Mutations in a nanobody designed against a Gracilibacillus DUF2524 protein

The target is a DUF2524 family protein from Gracilibacillus. Its site is a helical surface formed by two stretches of the chain, where charged and polar side chains lie among leucines and other nonpolar residues.

Target sequence: MTTRESLEHLLAEGNQIIEQAEEQLQMSNRNHFHMNEDYTNAHLELEQLSEDIDRMMRSANHQQKEQLHRFQLVVREKLNDMILDEVDVTRFE

Starting binder, a 117-residue nanobody (VHH): QLQLVESGGGLVQAGGSLRLSCTASGSTYTMGWFRQGPGKEREFVAVIYLRRGSTYYVDSVKGRFTISRDNAKNTLYLQMNSLKSEDTAVYYCAASTEYSLYEYDYWGKGTRVTVSS

The predicted pose of the binder on its target:
Amino acid sequence: MTTRESLEHLLAEGNQIIEQAEEQLQMSNRNHFHMNEDYTNAHLELEQLSEDIDRMMRSANHQQKEQLHRFQLVVREKLNDMILDEVDVTRFE
Amino acid sequence: QLQLVESGGGLVQAGGSLRLSCTASGSTYTMGWFRQGPGKEREFVAVIYLRRGSTYYVDSVKGRFTISRDNAKNTLYLQMNSLKSEDTAVYYCAASTEYSLYEYDYWGKGTRVTVSS
Repeated sequence: MTTRESLEHLLAEGNQIIEQAEEQLQMSNRNHFHMNEDYTNAHLELEQLSEDIDRMMRSANHQQKEQLHRFQLVVREKLNDMILDEVDVTRFE
Repeated sequence: QLQLVESGGGLVQAGGSLRLSCTASGSTYTMGWFRQGPGKEREFVAVIYLRRGSTYYVDSVKGRFTISRDNAKNTLYLQMNSLKSEDTAVYYCAASTEYSLYEYDYWGKGTRVTVSS
């Protein structure tokens, strides 16, 4: 059962995860193809957030599903950005 | 199998303070407190996300309760100040071990808090 509090907390913590992922992407660009533990952890947390959104959506009401769907789009976009960045890193030696 | 053991409950006068403790037998990702008052369903109280240390509270306890964690002791705390009669409940510690932001797979047996008016 999705409560208003649990949704609010997922969105708030999720935004922190997104900000950290964006920060790691910017650091990767400045350091030219350097992936470290912080980068890998940010990517992993985004993946887990995406899974948590999917799980919460199953028990969410109609309004909550709309909020979760919009948020999932943002999360998936950032995941795609990290995947594309990782491809670029592996292509350079 | 993760085990959670709560302590620190008791009888306290309104306006008073208590600190609850919950010791975990292993690593956790998310830890939180829930409570169940007489004749009510279990409700969320507070959560801490251990990677970043982010904390969140139900509105009715904001400014009065503080959740914290001692990583070296695998111990979660809930400092409860300015207690009210409506805070009377069995308080449960809950935890997740798998990067879940909202699902809690492990629960303690609870510790009883009674706030007298």

Structures and effects on binding are all computed, so they are plausible estimates and not measurements. Numbering is sequential along each chain and follows no antibody scheme. Each variant is compared with its parent, the best design so far.

In the starting model, the binder's second complementarity-determining region (CDR2) and its flanks face two glutamates. Binder Tyr49, Arg52, Ser54 and Tyr56 surround target Glu13, while binder Arg51 and Arg52 pair with target Glu45. From CDR3, Tyr99, Leu101, Tyr102 and Glu103 mainly cover the target between Leu44 and Met56.

1. Binding-wise, the p.Tyr99Asn variant is predicted to be impaired. In the parent, this CDR3 tyrosine rests against target Leu44 and Gln48. The variant has no reliable placement on the target, so its contacts cannot be read. A short, polar amide probably cannot cover the leucine as a ring does.

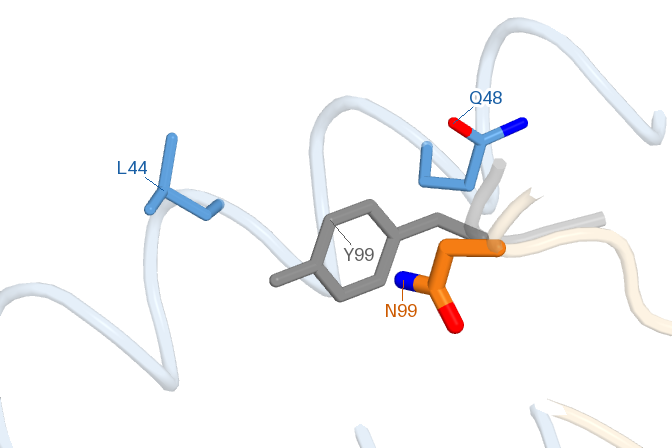
The p.Tyr99Asn site, with the old side chain in gray, the new one in orange, and target Leu44 and Gln48 in blue. Throughout, dashed lines are the polar contacts of just the one model drawn; some don't hold up in repeat predictions, and the text doesn't count them.

2. p.Ser54Lys in the binder: a far poorer binder than the parent, by prediction. Ser54, in CDR2, hydrogen-bonds to target Glu13, and with lysine the complex is no longer modelled with confidence. Although a positive charge might seem suited to a glutamate, the long side chain may not fit where the small hydroxyl sits.

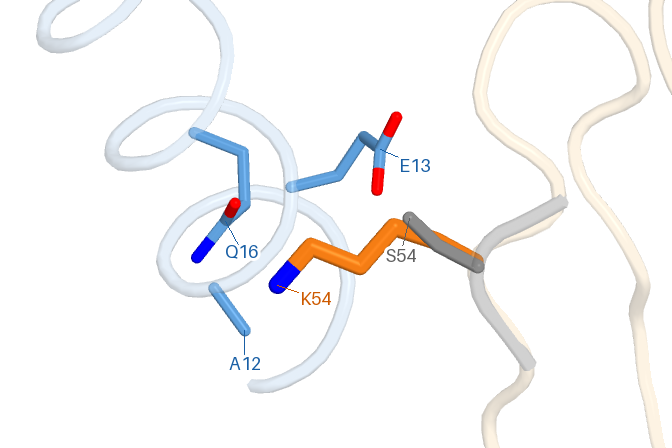
The p.Ser54Lys variant laid onto the parent's pose, with target Ala12, Glu13 and Gln16.

3. When p.Ser54His is introduced into the parent, predicted binding declines. The hydroxyl that bonds to target Glu13 is again removed, and no dependable binding geometry emerges. Histidine and lysine can both donate hydrogen bonds, so the two results suggest that serine's small size matters here.

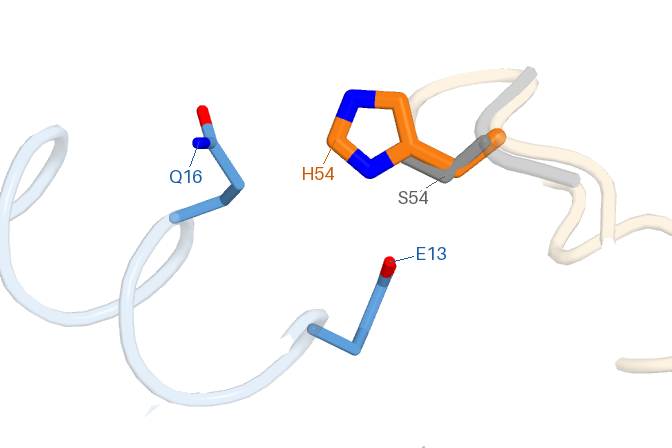
The p.Ser54His site beside target Glu13 and Gln16.

4. Modelled binding to the target after p.Tyr99Pro: reduced, tentatively. The ring that lies on target Leu44 and Gln48 is gone, and the variant's position is uncertain. Proline may also constrain CDR3, but lost packing is the simplest explanation that covers both proline and asparagine.

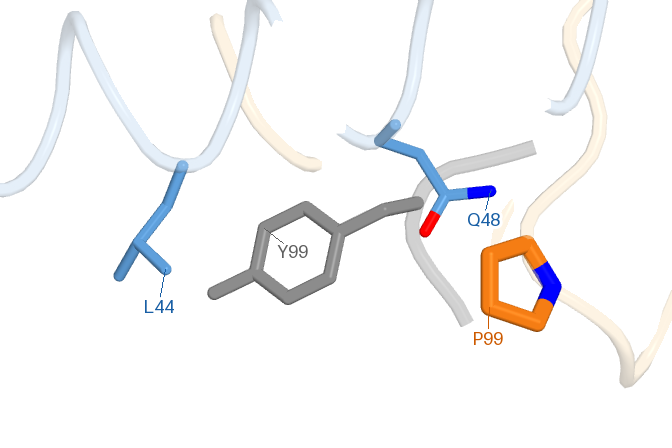
The p.Tyr99Pro site with target Leu44 and Gln48.

5. p.Ser96Asp is expected, relative to the parent, to be detrimental to binding. Ser96 lies early in CDR3 and has no consistent contact with the target, and the variant cannot be placed reliably. The contacts do not explain this result, though an added negative charge could disturb the loop or be unwelcome near an acidic target.

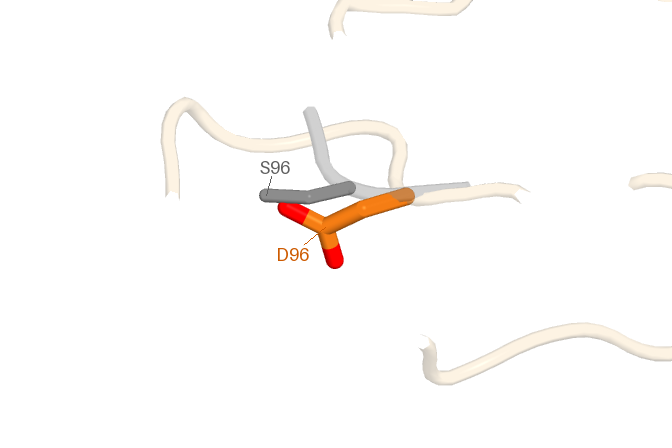
The p.Ser96Asp site, with no target residue near enough to be drawn.

6. Binding-wise, the p.Val47Ala variant is predicted to be severely impaired. Val47, on the strand leading into CDR2, only grazes target His9, yet alanine leaves no trustworthy model of the complex. So slight a contact hardly accounts for the loss. Valine may instead support neighbouring binder side chains that meet the target.

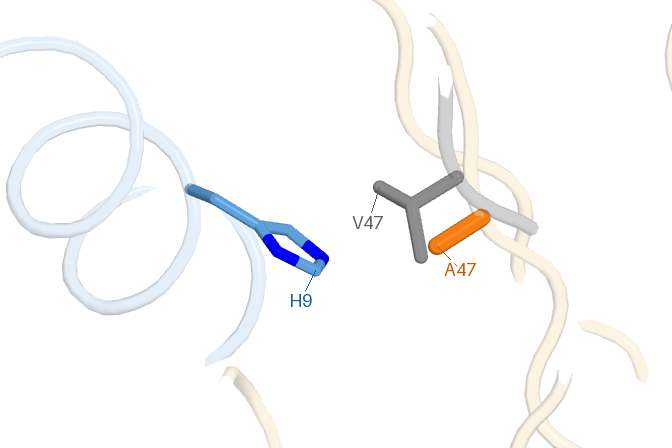
The p.Val47Ala site near target His9.

7. p.Tyr49Phe in the binder: predicted to be about on par with the parent. Phenylalanine keeps this CDR2 position against target Glu13 and also reaches target His9, and the binder shifts. Binder Val47 gains packing with target His9, as does binder Arg52 with target Glu13 and Glu45. In exchange, binder Tyr99 leaves target Gln48, and binder Leu101 loses its contact with target Glu13 and its backbone hydrogen bond to target Asp52. The hydroxyl appears dispensable, but removing it brings no net gain, and the parent keeps Tyr49.

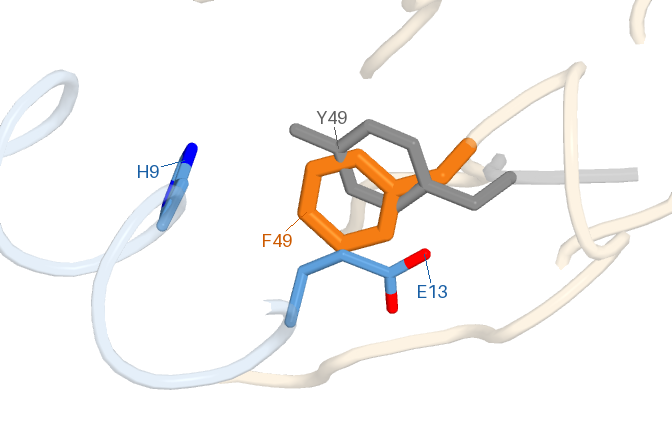
The p.Tyr49Phe site with target His9 and Glu13.

8. When p.Tyr56Ser is introduced into the parent, computed binding declines sharply. Tyr56, at the far edge of CDR2, lies across target His9, Ala12 and Glu13 and hydrogen-bonds to both the backbone and side chain of that glutamate. The variant finds no convincing fit. Serine retains a hydroxyl but presumably lacks both the reach for those bonds and the surface to cover the helix.

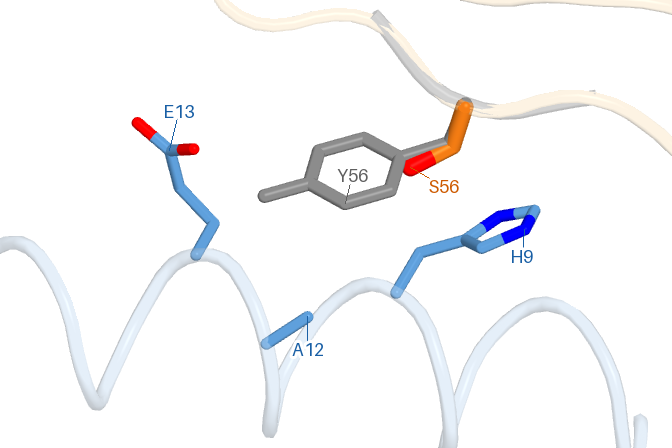
The p.Tyr56Ser variant superimposed on the parent's pose, with target His9, Ala12 and Glu13.

9. Predicted binding to the target after p.Arg51Leu: reduced, tentatively. Arg51 in CDR2 lies against target Glu45 and forms a salt bridge with it. The leucine complex is too uncertain to inspect, but a nonpolar side chain cannot pair with a carboxylate, which probably explains the decline. The starting design remains the parent.

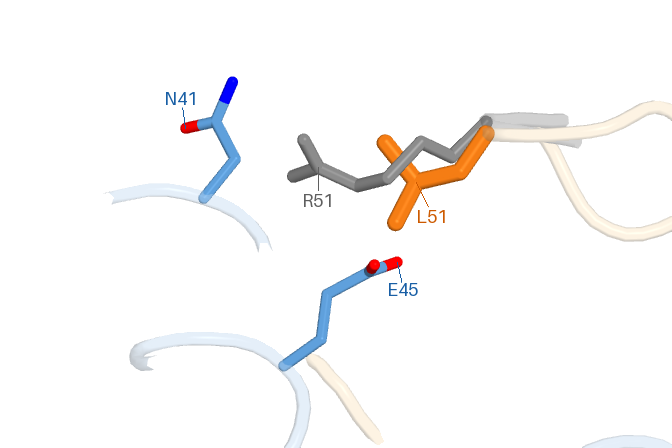
The p.Arg51Leu variant laid onto the parent's pose, with target Asn41 and Glu45.

10. p.Glu103Gln is expected, relative to the parent, to be beneficial for binding. In CDR3, the salt bridge from Glu103 to target Arg55 gives way to a hydrogen bond and packing with the same arginine. Binder Tyr102 meanwhile trades its contact with target Arg55 for one with target Leu10. A neutral amide may suit this spot because it engages the arginine without bringing negative charge near target Asp52. This variant becomes the parent.

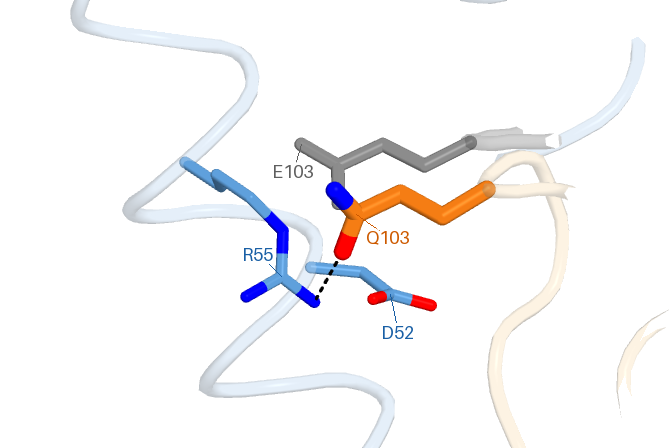
The p.Glu103Gln site with target Asp52 and Arg55.

11. Binding-wise, the p.Arg52Tyr variant is modelled as heavily impaired. In the current parent, Arg52 of CDR2 forms salt bridges with target Glu13 and Glu45 and hydrogen-bonds to target Gln20. With tyrosine, the binding mode is unresolved. The likely cost is the loss of a positive charge that links both helical stretches of the site.

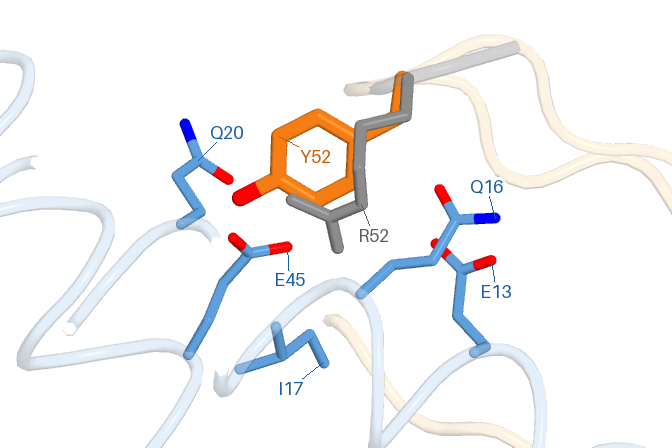
The p.Arg52Tyr variant laid onto the parent's pose, with target Glu13, Gln16, Ile17, Gln20 and Glu45.

12. p.Tyr49Leu in the binder: predicted to bind far more poorly than the parent. The ring lying against target Glu13 gives way to a branched aliphatic group, and the variant has no dependable position on the target. Since phenylalanine is tolerated in the earlier parent, a flat ring seems to matter more than hydrophobicity alone.

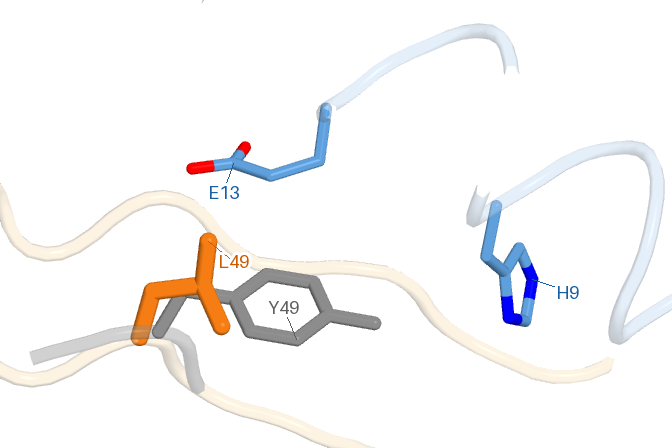
The p.Tyr49Leu variant superimposed on the parent's pose, with target His9 and Glu13.

13. When p.Tyr49Trp is introduced into the parent, predicted binding falls steeply. The model is too uncertain to show whether anything replaces tyrosine's contact with target Glu13. Aromatic character is apparently not enough, and the larger indole may be too bulky for the space beside the helix.

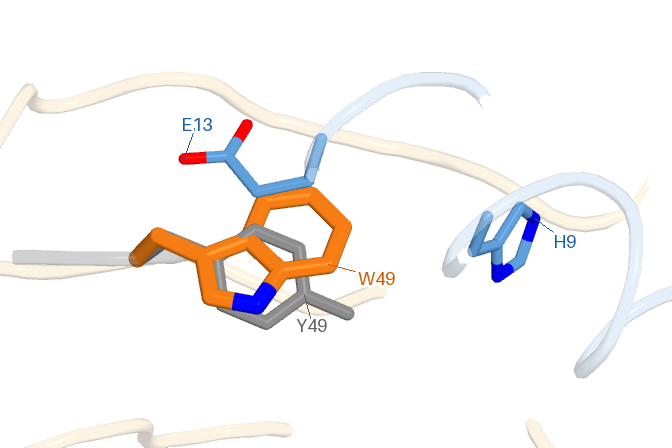
The p.Tyr49Trp variant laid onto the parent's pose, with target His9 and Glu13.

14. Computed binding to the target after p.Glu98Thr: greatly improved, tentatively. Glu98 in CDR3 has no persistent target contact, and threonine only brushes target Gln48. Elsewhere, binder Asp59 regains the salt bridge to target Arg4 seen in the starting model, and binder Tyr102 again meets target Arg55. Binder Tyr29 loses its hydrogen bond to target Glu45, and binder Arg51 its packing with target Asn41. These exchanges do not clearly explain so large a gain, which may come from removing an unpaired negative charge near an acidic surface. The mutation is carried forward alongside p.Glu103Gln.

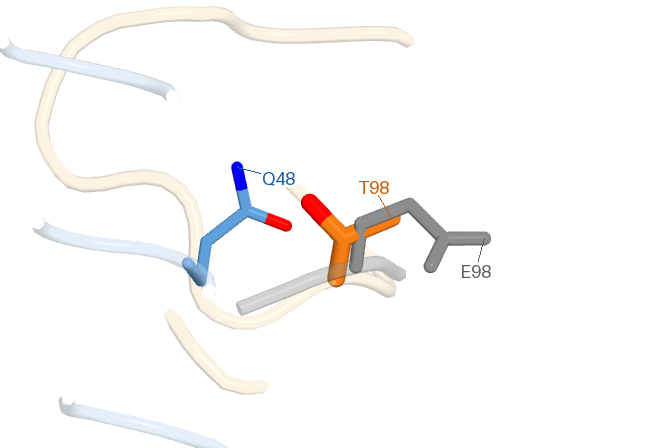
The p.Glu98Thr site near target Gln48.

15. p.Tyr49Asn is expected, relative to the parent, to be highly detrimental to binding. Asparagine gives up the packing against target Glu13 and hydrogen-bonds to target Glu45 instead. Binder Arg51 loses its salt bridge and packing with that glutamate, pairing with target Asp38 and touching target Asn41, while binder Arg52 loses its hydrogen bond to target Gln20. The new polar contacts apparently cannot make up for the missing ring and the rearranged arginines.

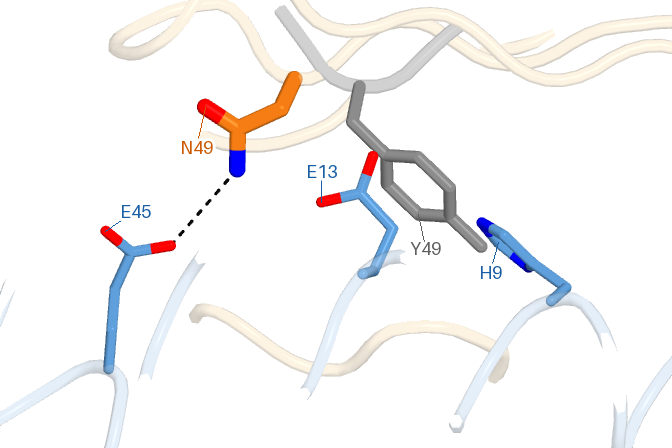
The p.Tyr49Asn site with target His9, Glu13 and Glu45.

16. Binding-wise, the p.Arg52Phe variant is predicted to be impaired. Phenylalanine settles against target Gln16, Ile17 and Gln20, but arginine's salt bridges to target Glu13 and Glu45 and its hydrogen bond to target Gln20 disappear. Binder Tyr56 also loses its packing with target Glu13 and its bond to that residue's backbone, and binder Val58 parts from target Glu5. As with tyrosine at this position, a ring seems a poor substitute for the charge, and the parent stands.

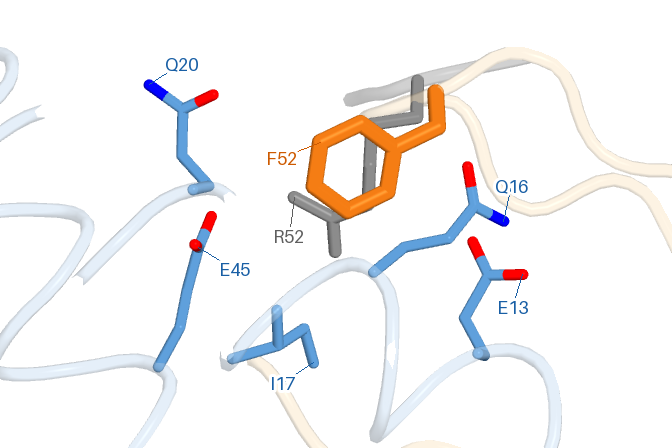
The p.Arg52Phe site with target Glu13, Gln16, Ile17, Gln20 and Glu45.

The best design overall is variant 14, which carries p.Glu98Thr and p.Glu103Gln. It is predicted to bind far better than the starting design, and its interface is modelled with moderate confidence.

Final sequence: QLQLVESGGGLVQAGGSLRLSCTASGSTYTMGWFRQGPGKEREFVAVIYLRRGSTYYVDSVKGRFTISRDNAKNTLYLQMNSLKSEDTAVYYCAASTTYSLYQYDYWGKGTRVTVSS

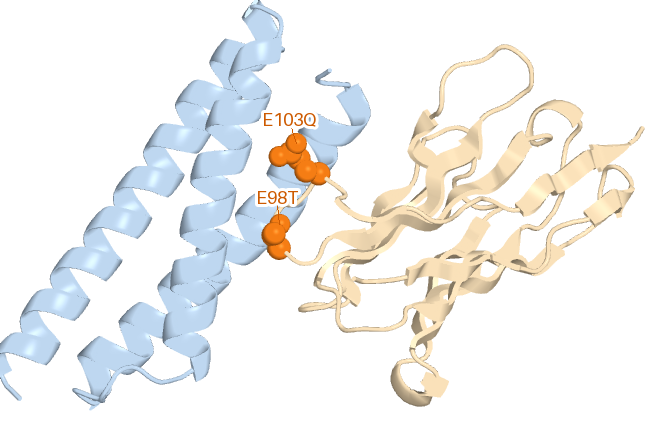
The whole final complex, with the target in pale blue, the binder in pale orange, and the side chains from p.Glu98Thr and p.Glu103Gln as orange spheres.

The predictions favor a binder that surrounds target Glu13 and Glu45 with positive charge, hydrogen-bond donors and rings. In and around CDR2, that means arginines at 51 and 52, a small serine at 54, a tyrosine at 56 and a single six-membered ring at 49, either tyrosine or phenylalanine. Valine is preferred to alanine at binder position 47 despite its slight contact. Binder Phe44, Val58 and Asp59 extend the interface to target His9, Glu5 and Arg4 respectively, though no variant tests them.

In CDR3, the predictions favor tyrosine at 99, over target Leu44 and Gln48, and neutral polar side chains at 98 and 103. Binder Ser100, Leu101 and Tyr102, also untested, hydrogen-bond to target Asp52, and the latter two between them cover target Leu10, Ile17 and Met56. The models weigh against acidic residues at binder positions 96, 98 and 103, bulk at 54, loss of the rings at 49, 56 or 99, a larger ring at 49, and hydrophobic or aromatic replacements for the two arginines.